# An antibody Fv against an EthD domain-containing protein

The surface covered by this antibody Fv was a largely helical patch of an EthD domain-containing protein, with contributions from loops and a strand. It mixed hydrophobic side chains with polar and charged ones. Every structure and outcome described here was computed, and none was measured in a laboratory.

Target sequence: MTSTRQPQQLYAITIFGYKKEGMDEKEYHDYVSKSHAGHLKALLAKNHIVSYTMQHNTSQTRALLGQIHPGITAEKEADCDMVVQIVFRDIQDYLRVRQDPHWINVVNPDHVNFADGKRTKFVTGWYEIHVTNGLVVSK

Starting design: VH: QVQLVQSGAEVKKPGASVKVSCKAFGYIFTSYFMHWVRQAPGQGLEWVGWIYPQFNTTNYAQKFQGRVTMTRDTSISTAYMELSRLRSDDTAVYYCARMEWLEMAMDIWGQGTMVTVSS VL: DIQMTQSPSSVSASVGDRVTIACRASESIGLGLNWYQQRPGKAPQLLIWAANELESGVPSRFSGSGSGTDFTLTINSLQPEDFATYYCQQSKGTPWTFGGGTKLEIK

Predicted starting complex, target first:
């Protein structure tokens, strides 16, 4: 424990996920959204994780990019199937999740059922919210 | 080059202990589970347990609970398995094997360490 | 514990043959099934992970299929170096368990 932290500083790990080869697109997104997330979300909440979000990149939603950026080329479009963000105030909150027997024995082994783990990429950074629920966040 | 190098063969008497080492080369030691798997002469493969060096957490097969201790020294990228109160049916080749947590598969194995328990 | 039953326990075959090895889990393991090859006197080597994913450097004559409880390793057009013992292993939960092995012998 623990000095007083500034209450507004947030950090995130962002996970760029890829669908296992041969898996149906809808099946993949349904599995991750329901089954996989269902294994993990209570453990995240128990450990004071601030946010757990998924962006599902489907053939249908990719068409939106062409409306935003007409003429966009394939080299400018990210090819990941999923973007997951886990937001926390203290790295120790997330490390406790990764050490938990439920994560090790249930959540982690589940990845082989949907993910091409060889392609998975990670990034970490500090995290800011400037607008949420349609409202500007004042400091 | 990625590899796991284990300590040499051991001959022990019943009731003794043995400690086998497994040194990792060519990868980030703390980022992978390290499994221990044994194989008695002429027999199949049997999982003993794992250690996750990042968190120094372990999980042992029930059969070995209370007799096995898995440890690591991250400064020299080395995992250890100690098996106590040895008996003749512990005679086996003991392998270490790393596992990438997203693949859940043992992709690199050590060369094995023969442990012989005889009176 | 999840029991892995492997069949046959041995098979004799010739270079060029197609061989199929079966593995059954006592309960559903999804796609959490790995295959290993062990040549005499050597450590096991990973062939296939997640039921059907070929490990880097493994020849394409090896393939895996199945999900849930029933899995198959297939070797098309056997080569002399393929005569070994093959093990399946479940990765769904501890204790991690192996099949009893299938010894592939030259006829």
């Amino acid at each position: 424990m623990t000095s007083t932290r500034q209450p507004q500083q947030l950090y995130a790990i962002t996970i760029f996920g890829y669908k296992k080869e041969g898996m149906d697109e809808k099946e993949y997104h349904d599995y991750v959204s329901k089954s996989h997330a269902g294994h993990l979300k209570a453990l995240l909440a128990k450990n004071h994780i601030v946010s757990y979000t998924m962006q599902h990149n489907t053939s249908q939603t990719r068409a939106l990019l062409g409306q935003i950026h007409p003429g966009i080329t394939a080299e400018k479009e990210a090819d990941c199937d999923m973007v997951v963000q886990i937001v926390f105030r203290d790295i120790q909150d997330y490390l406790r999740v990764r050490q938990d027997p439920h994560w090790i024995n249930v959540v982690n082994p589940d990845h082989v059922n949907f993910a091409d783990g060889k392609r998975t990429k990670f990034v970490t950074g500090w995290y800011e919210i400037h607008v949420t629920n349609g409202l500007v966040v004042s400091k | 080059q990625v590899q796991l190098v284990q300590s040499g063969a051991e001959v022990k008497k019943p009731g003794a202990s043995v400690k086998v080492s497994c040194k990792a080369f060519g990868y980030i030691f703390t980022s992978y589970f390290m499994h221990w798997v044994r194989q008695a002469p002429g027999q199949g493969l049997e999982w003993v347990g794992w250690i996750y060096p990042q968190f120094n957490t372990t999980n042992y097969a029930q059969k070995f609970q209370g007799r096995v201790t898995m440890t690591r020294d991250t400064s020299i990228s080395t995992a250890y398995m100690e098996l106590s109160r040895l008996r003749s049916d512990d005679t086996a080749v003991y392998y270490c094997a790393r596992m990438e947590w997203l693949e859940m598969a043992m992709d690199i194995w050590g060369q094995g360490t023969m442990v012989t328990v005889s009176s | 514990d999840i029991q892995m039953t492997q069949s046959p326990s041995s098979v004799s075959a010739s270079v060029g043959d197609r061989v199929t090895i079966a593995c059954r889990a006592s309960e559903s393991i999804g796609l959490g099934l790995n295959w290993y090859q062990q040549r005499p006197g050597k450590a096991p080597q990973l062939l296939i992970w997640a039921a059907n994913e070929l490990e880097s450097g493994v020849p394409s004559r090896f393939s895996g299929s199945g999900s849930g409880t029933d899995f198959t390793l297939t070797i098309n057009s056997l080569q002399p170096e393929d005569f070994a013992t093959y093990y399946c292993q479940q990765s769904k939960g501890t204790p991690w368990t192996f099949g009893g092995g299938t010894k592939l012998e030259i006829k």

Residues are numbered sequentially along each chain, not by an antibody scheme. Binder residues are marked heavy or light, and unmarked residues belong to the target.

At the start, CDR-H1 and CDR-H2 covered L95, R98, Q99 and I104. CDR-H3 lay across the middle of the site, from R98 and W103 to K118 and F122, while the light chain met K20, N113 and K118.

## The margins of the site

The first candidate carried light S91G, at a CDR-L3 serine that only grazed P109. The variant was predicted to bind less strongly than the starting design. It could not be placed reliably on the target, so no contacts explained the loss, although glycine may have made the loop too flexible.

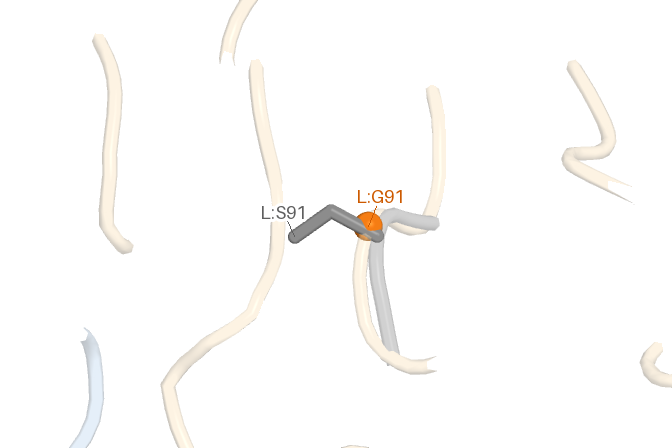
Light S91G is shown with the old side chain gray and the new one orange; target residues, blue in close-ups, are too distant to appear here. These views use one predicted model apiece and draw its polar contacts as dashes; a bond that most other predictions lack is treated as absent in the text.

Heavy Y52R replaced a CDR-H2 tyrosine that brushed R98. Predicted binding with this edit worsened, and the tyrosine stayed. The variant's position on the target was uncertain, but a positive charge so near R98 could have been repelled.

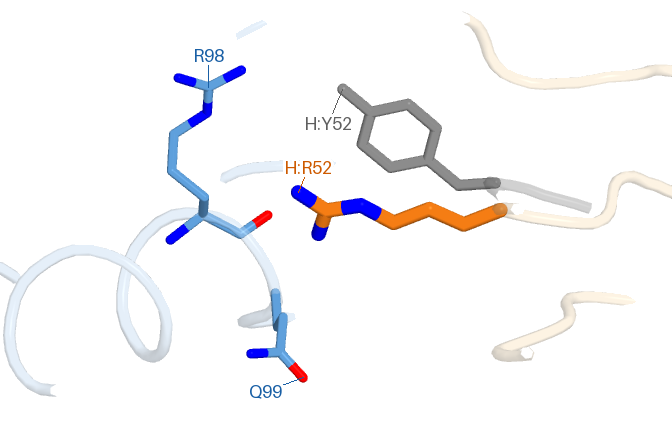
Heavy Y52R, laid onto the earlier design's pose, is shown with target R98 and Q99.

The binder was next altered by light G30K, at a CDR-L1 glycine that scarcely reached N113. Its modelled grip tightened, making this the best design so far. The lysine lay against N113 and hydrogen-bonded to Y31, while heavy E103 gained a salt bridge with K118. A long side chain with a polar tip probably spanned a gap that glycine had left open.

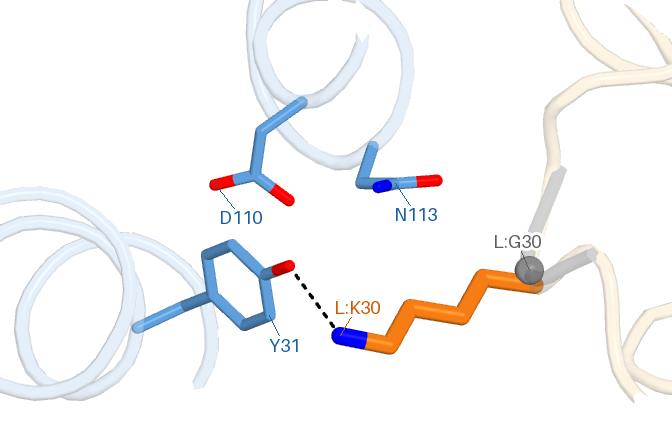
Light G30K is shown with target Y31, D110 and N113.

## The heavy-chain loops and their neighbours

Heavy W101Y changed a CDR-H3 tryptophan that rested against R98, W103, N108 and F122 and made a backbone hydrogen bond to N108. When it was introduced into the best design so far, predicted binding held steady, and the edit was not kept. Tyrosine still touched R98, W103 and N108 and added a hydrogen bond to R98. That bond may have offset the loss of the F122 contact, the N108 hydrogen bond, heavy L102's contact with H111 and heavy E103's salt bridge.

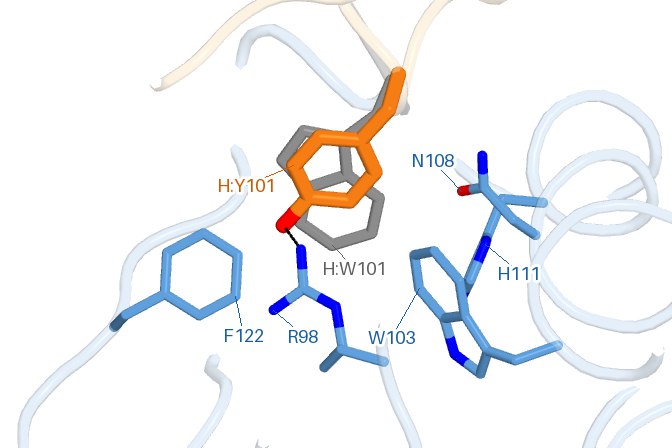
Heavy W101Y is shown with target R98, W103, N108, H111 and F122.

Heavy E103I removed the glutamate that both leaned on K118 and paired with its charge. In the prediction, this variant seemed to bind more strongly than the best design so far, and it was carried forward. Isoleucine covered G117 and K118, although heavy W101 lost its backbone bond to N108 and heavy L102 left H111. Exposed salt bridges often contribute little, because water competes for both charges. Nonpolar contact with the glycine and the lysine's hydrocarbon stem was plausibly worth more.

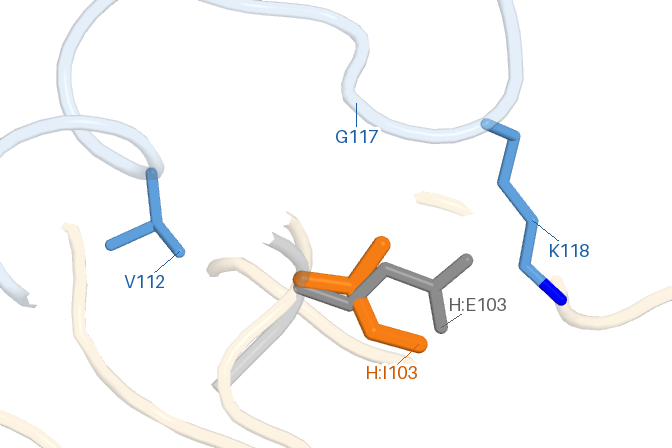
Heavy E103I is shown with target V112, G117 and K118.

Heavy T57I changed a CDR-H2 threonine that had no lasting contact with the target. Computed binding improved, and the edit was kept. Isoleucine reached Q99, suggesting that a somewhat larger, nonpolar side chain extended the interface along this helix.

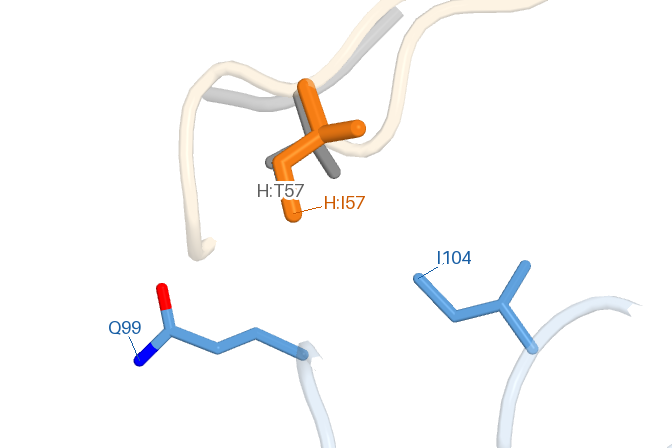
Heavy T57I is shown with target Q99 and I104.

The binder was then altered by heavy L102F, where leucine sat against G117 and F122. Its predicted grip loosened, so leucine remained. Phenylalanine kept both contacts and added H111 and T120, and heavy W101 regained its backbone bond to N108. These gains did not explain the decline. The rigid ring may have fitted with some strain, since touching more residues need not mean fitting them better.

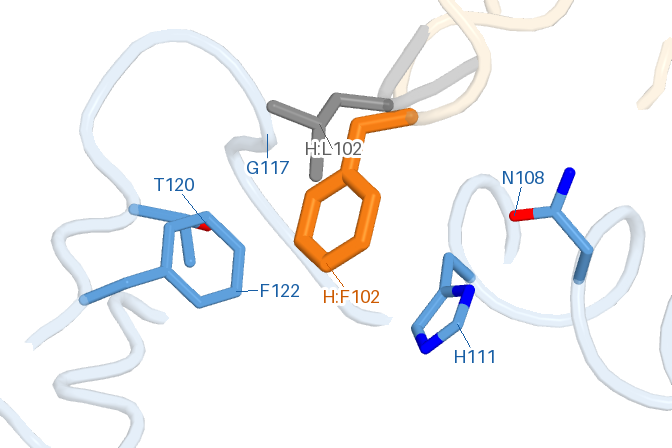
Heavy L102F is shown with target N108, H111, G117, T120 and F122.

One candidate combined heavy I103F with light A50Y. The isoleucine had covered G117 and K118, and the CDR-L2 alanine had made a backbone hydrogen bond to K20. When both edits were introduced, predicted binding declined sharply, and neither was kept. No dependable arrangement of the complex emerged. The added aromatic bulk may have crowded the interface, but the loss could not be assigned to either edit alone.

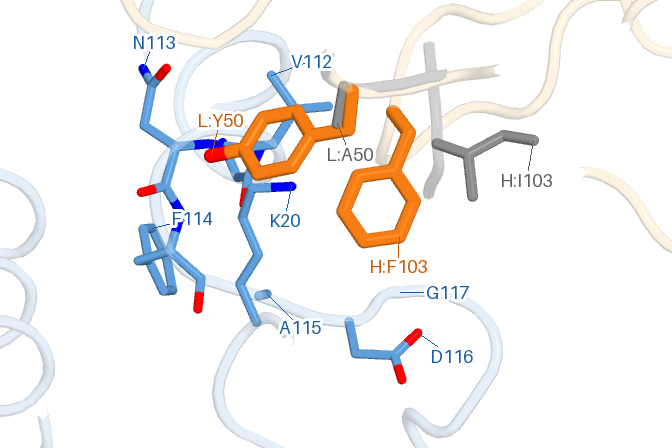
Heavy I103F and light A50Y, laid onto the earlier design's pose, are shown with target K20 and the stretch from H111 to G117.

## The flanks at N113 and Q99

Light L31H replaced a CDR-L1 leucine that touched K20 and N113 and formed a backbone hydrogen bond to N113. The variant was expected to bind about as strongly as the best design so far, which stayed unchanged. Histidine made the same contacts, probably in part because a backbone bond requires no particular side chain.

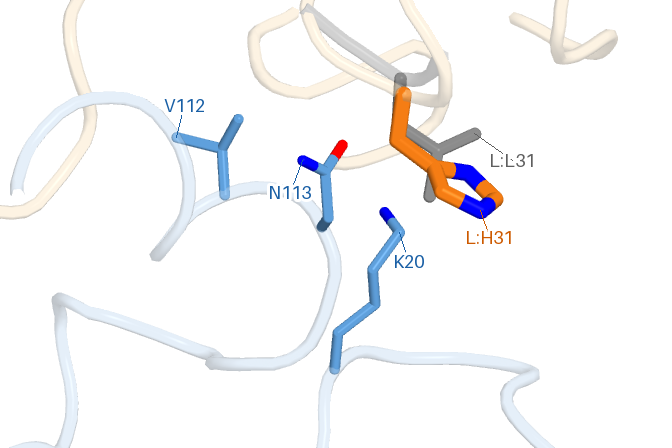
Light L31H is shown with target K20, V112 and N113.

Heavy I57L exchanged the isoleucine lying against Q99 for its isomer. Modelled binding held, and isoleucine was retained. Leucine also met Q99, and heavy L102 picked up T120. Nonpolar reach apparently mattered more here than where the side chain branched.

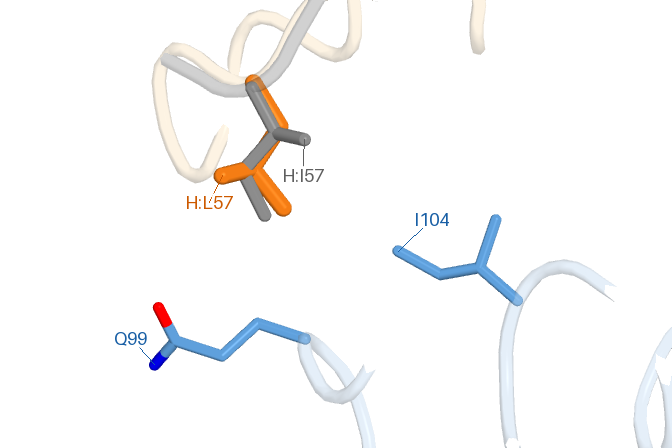
Heavy I57L is shown with target Q99 and I104.

## Around P109, V112 and K20

The binder was altered by light S91Y, again at the serine that skimmed P109. Its computed grip loosened greatly, and the edit was dropped. Tyrosine pressed against P109 and V112, but light W49 and light E53 no longer lay close to D116, and light E53 lost a hydrogen bond to the backbone of E21. The ring may have shifted the light chain's seating. Together with the glycine result, this suggested a position with little room that still benefited from a small side chain.

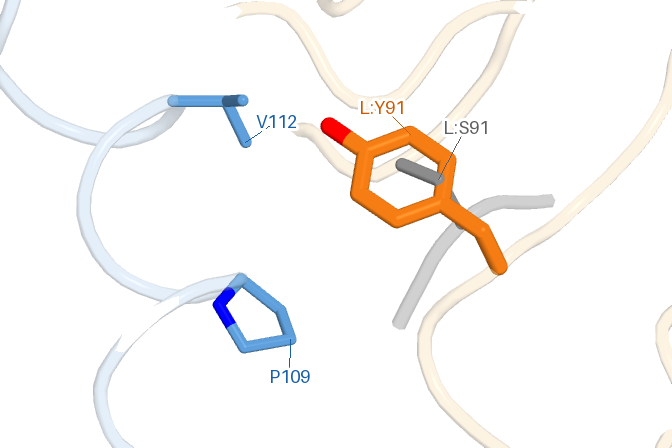
Light S91Y is shown with target P109 and V112.

Light E53W replaced a CDR-L2 glutamate in mixed surroundings: it formed a salt bridge with K20 and a hydrogen bond to the backbone of E21, but sat near the like charge of D116. When tryptophan was introduced, predicted binding declined, and the edit was set aside. The ring lay across K20, E21 and D116, while light W49 lost touch with D116. Bulk probably made a poor substitute for polar bonds on such a charged patch.

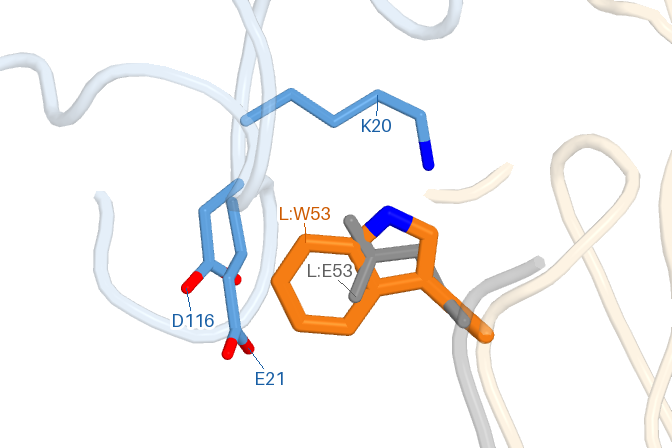
Light E53W is shown with target K20, E21 and D116.

Heavy M104L changed the CDR-H3 methionine resting on P109 and V112. In the model, the variant seemed to bind about as strongly as the best design so far, so methionine stayed. Leucine preserved both contacts, heavy W101 regained its backbone bond to N108, and heavy L102 reached H111 and T120. The additions brought no clear benefit, and either hydrophobic side chain appeared adequate.

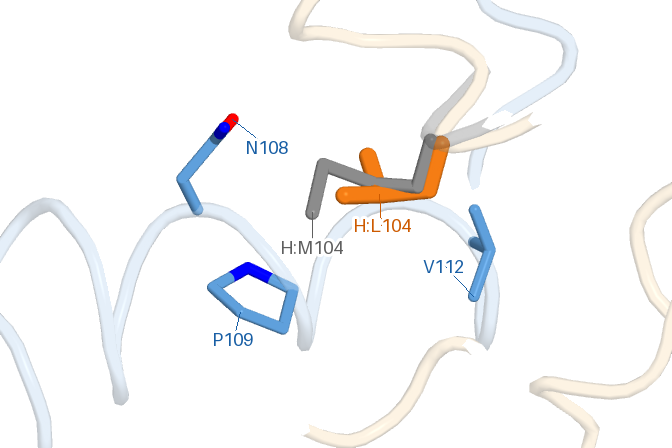
Heavy M104L is shown with target N108, P109 and V112.

Light L31F returned to the leucine beside K20 and N113. Predicted binding with phenylalanine held, and the edit was not adopted. Both contacts and the backbone bond to N113 persisted, and heavy L102 gained T120. With leucine, histidine and phenylalanine performing alike, this position appeared tolerant of different side-chain chemistry.

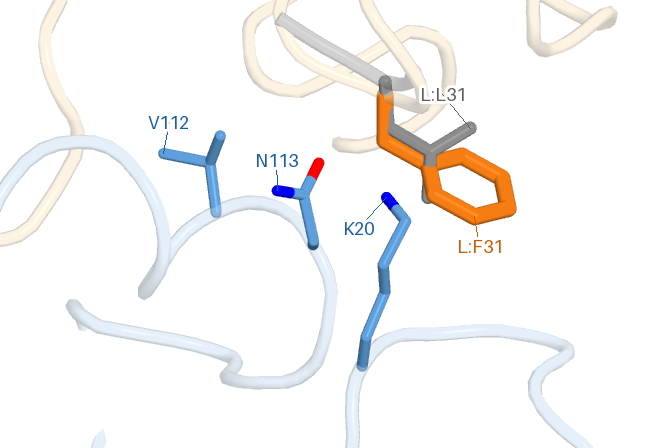
Light L31F is shown with target K20, V112 and N113.

The binder was altered by heavy M99V and light E53S together. The CDR-H3 methionine had no consistent target contact, while the glutamate bonded to K20 and E21 and lay near D116. The predicted grip tightened, and both edits were kept. Heavy V99 also stayed off the target, and light S53 hydrogen-bonded to K20. Heavy W101 gained H111, heavy L102 gained H111 and T120, and light W49 lost D116. Serine may have relieved repulsion while keeping the polar link to K20 that tryptophan lacked, and valine may have adjusted CDR-H3 from within. Neither edit was tried alone, so the credit belonged to the pair.

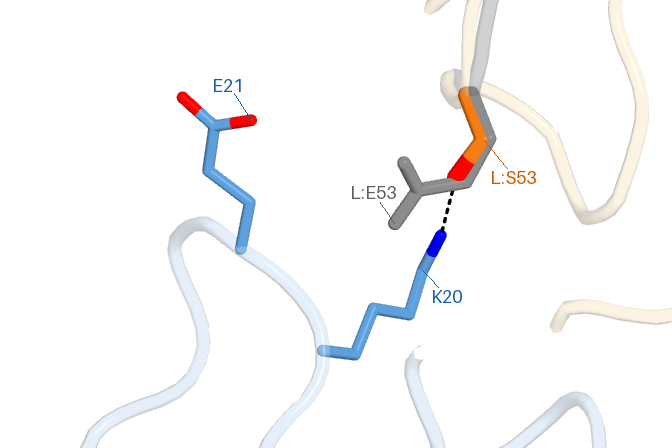
Light E53S is shown with target K20 and E21.

## The interface as a whole

The best design overall carried heavy T57I, M99V and E103I with light G30K and E53S. It was predicted to bind far more strongly than the start, and its interface was modelled with confidence.

Final design: VH: QVQLVQSGAEVKKPGASVKVSCKAFGYIFTSYFMHWVRQAPGQGLEWVGWIYPQFNITNYAQKFQGRVTMTRDTSISTAYMELSRLRSDDTAVYYCARVEWLIMAMDIWGQGTMVTVSS VL: DIQMTQSPSSVSASVGDRVTIACRASESIKLGLNWYQQRPGKAPQLLIWAANSLESGVPSRFSGSGSGTDFTLTINSLQPEDFATYYCQQSKGTPWTFGGGTKLEIK

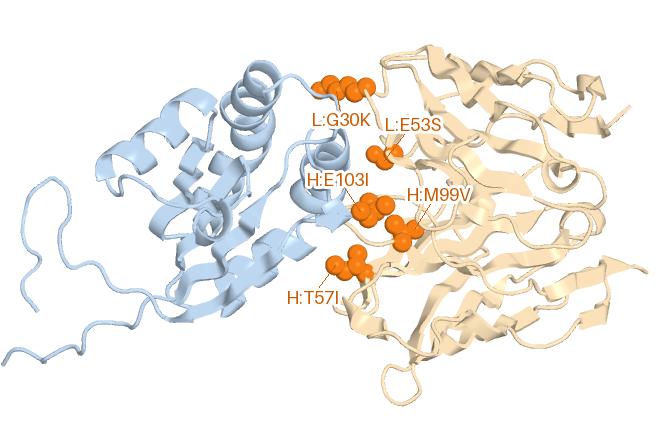
The whole final complex is shown with the target pale blue, the binder pale orange and the side chains that differ from the start as orange spheres.

CDR-H3 carried the centre of this interface. The predictions favored an aromatic residue at heavy 101 against R98 and W103, leucine at heavy 102 beside F122, isoleucine over glutamate at heavy 103 against G117 and K118, and methionine or leucine at heavy 104 on P109 and V112. On one flank, heavy F33, W50 and F55 supplied aromatic contacts that were never varied, and isoleucine or leucine suited heavy 57 beside Q99.

On the light-chain flank, the predictions favored lysine at light 30 reaching Y31, a preserved backbone bond from light 31 to N113, and polar partners for K20, including serine at light 53 when paired with valine at heavy 99. They disfavored glycine or tyrosine in place of light S91, arginine at heavy 52, phenylalanine at heavy 102, tryptophan at light 53, and aromatic rings introduced together at heavy 103 and light 50.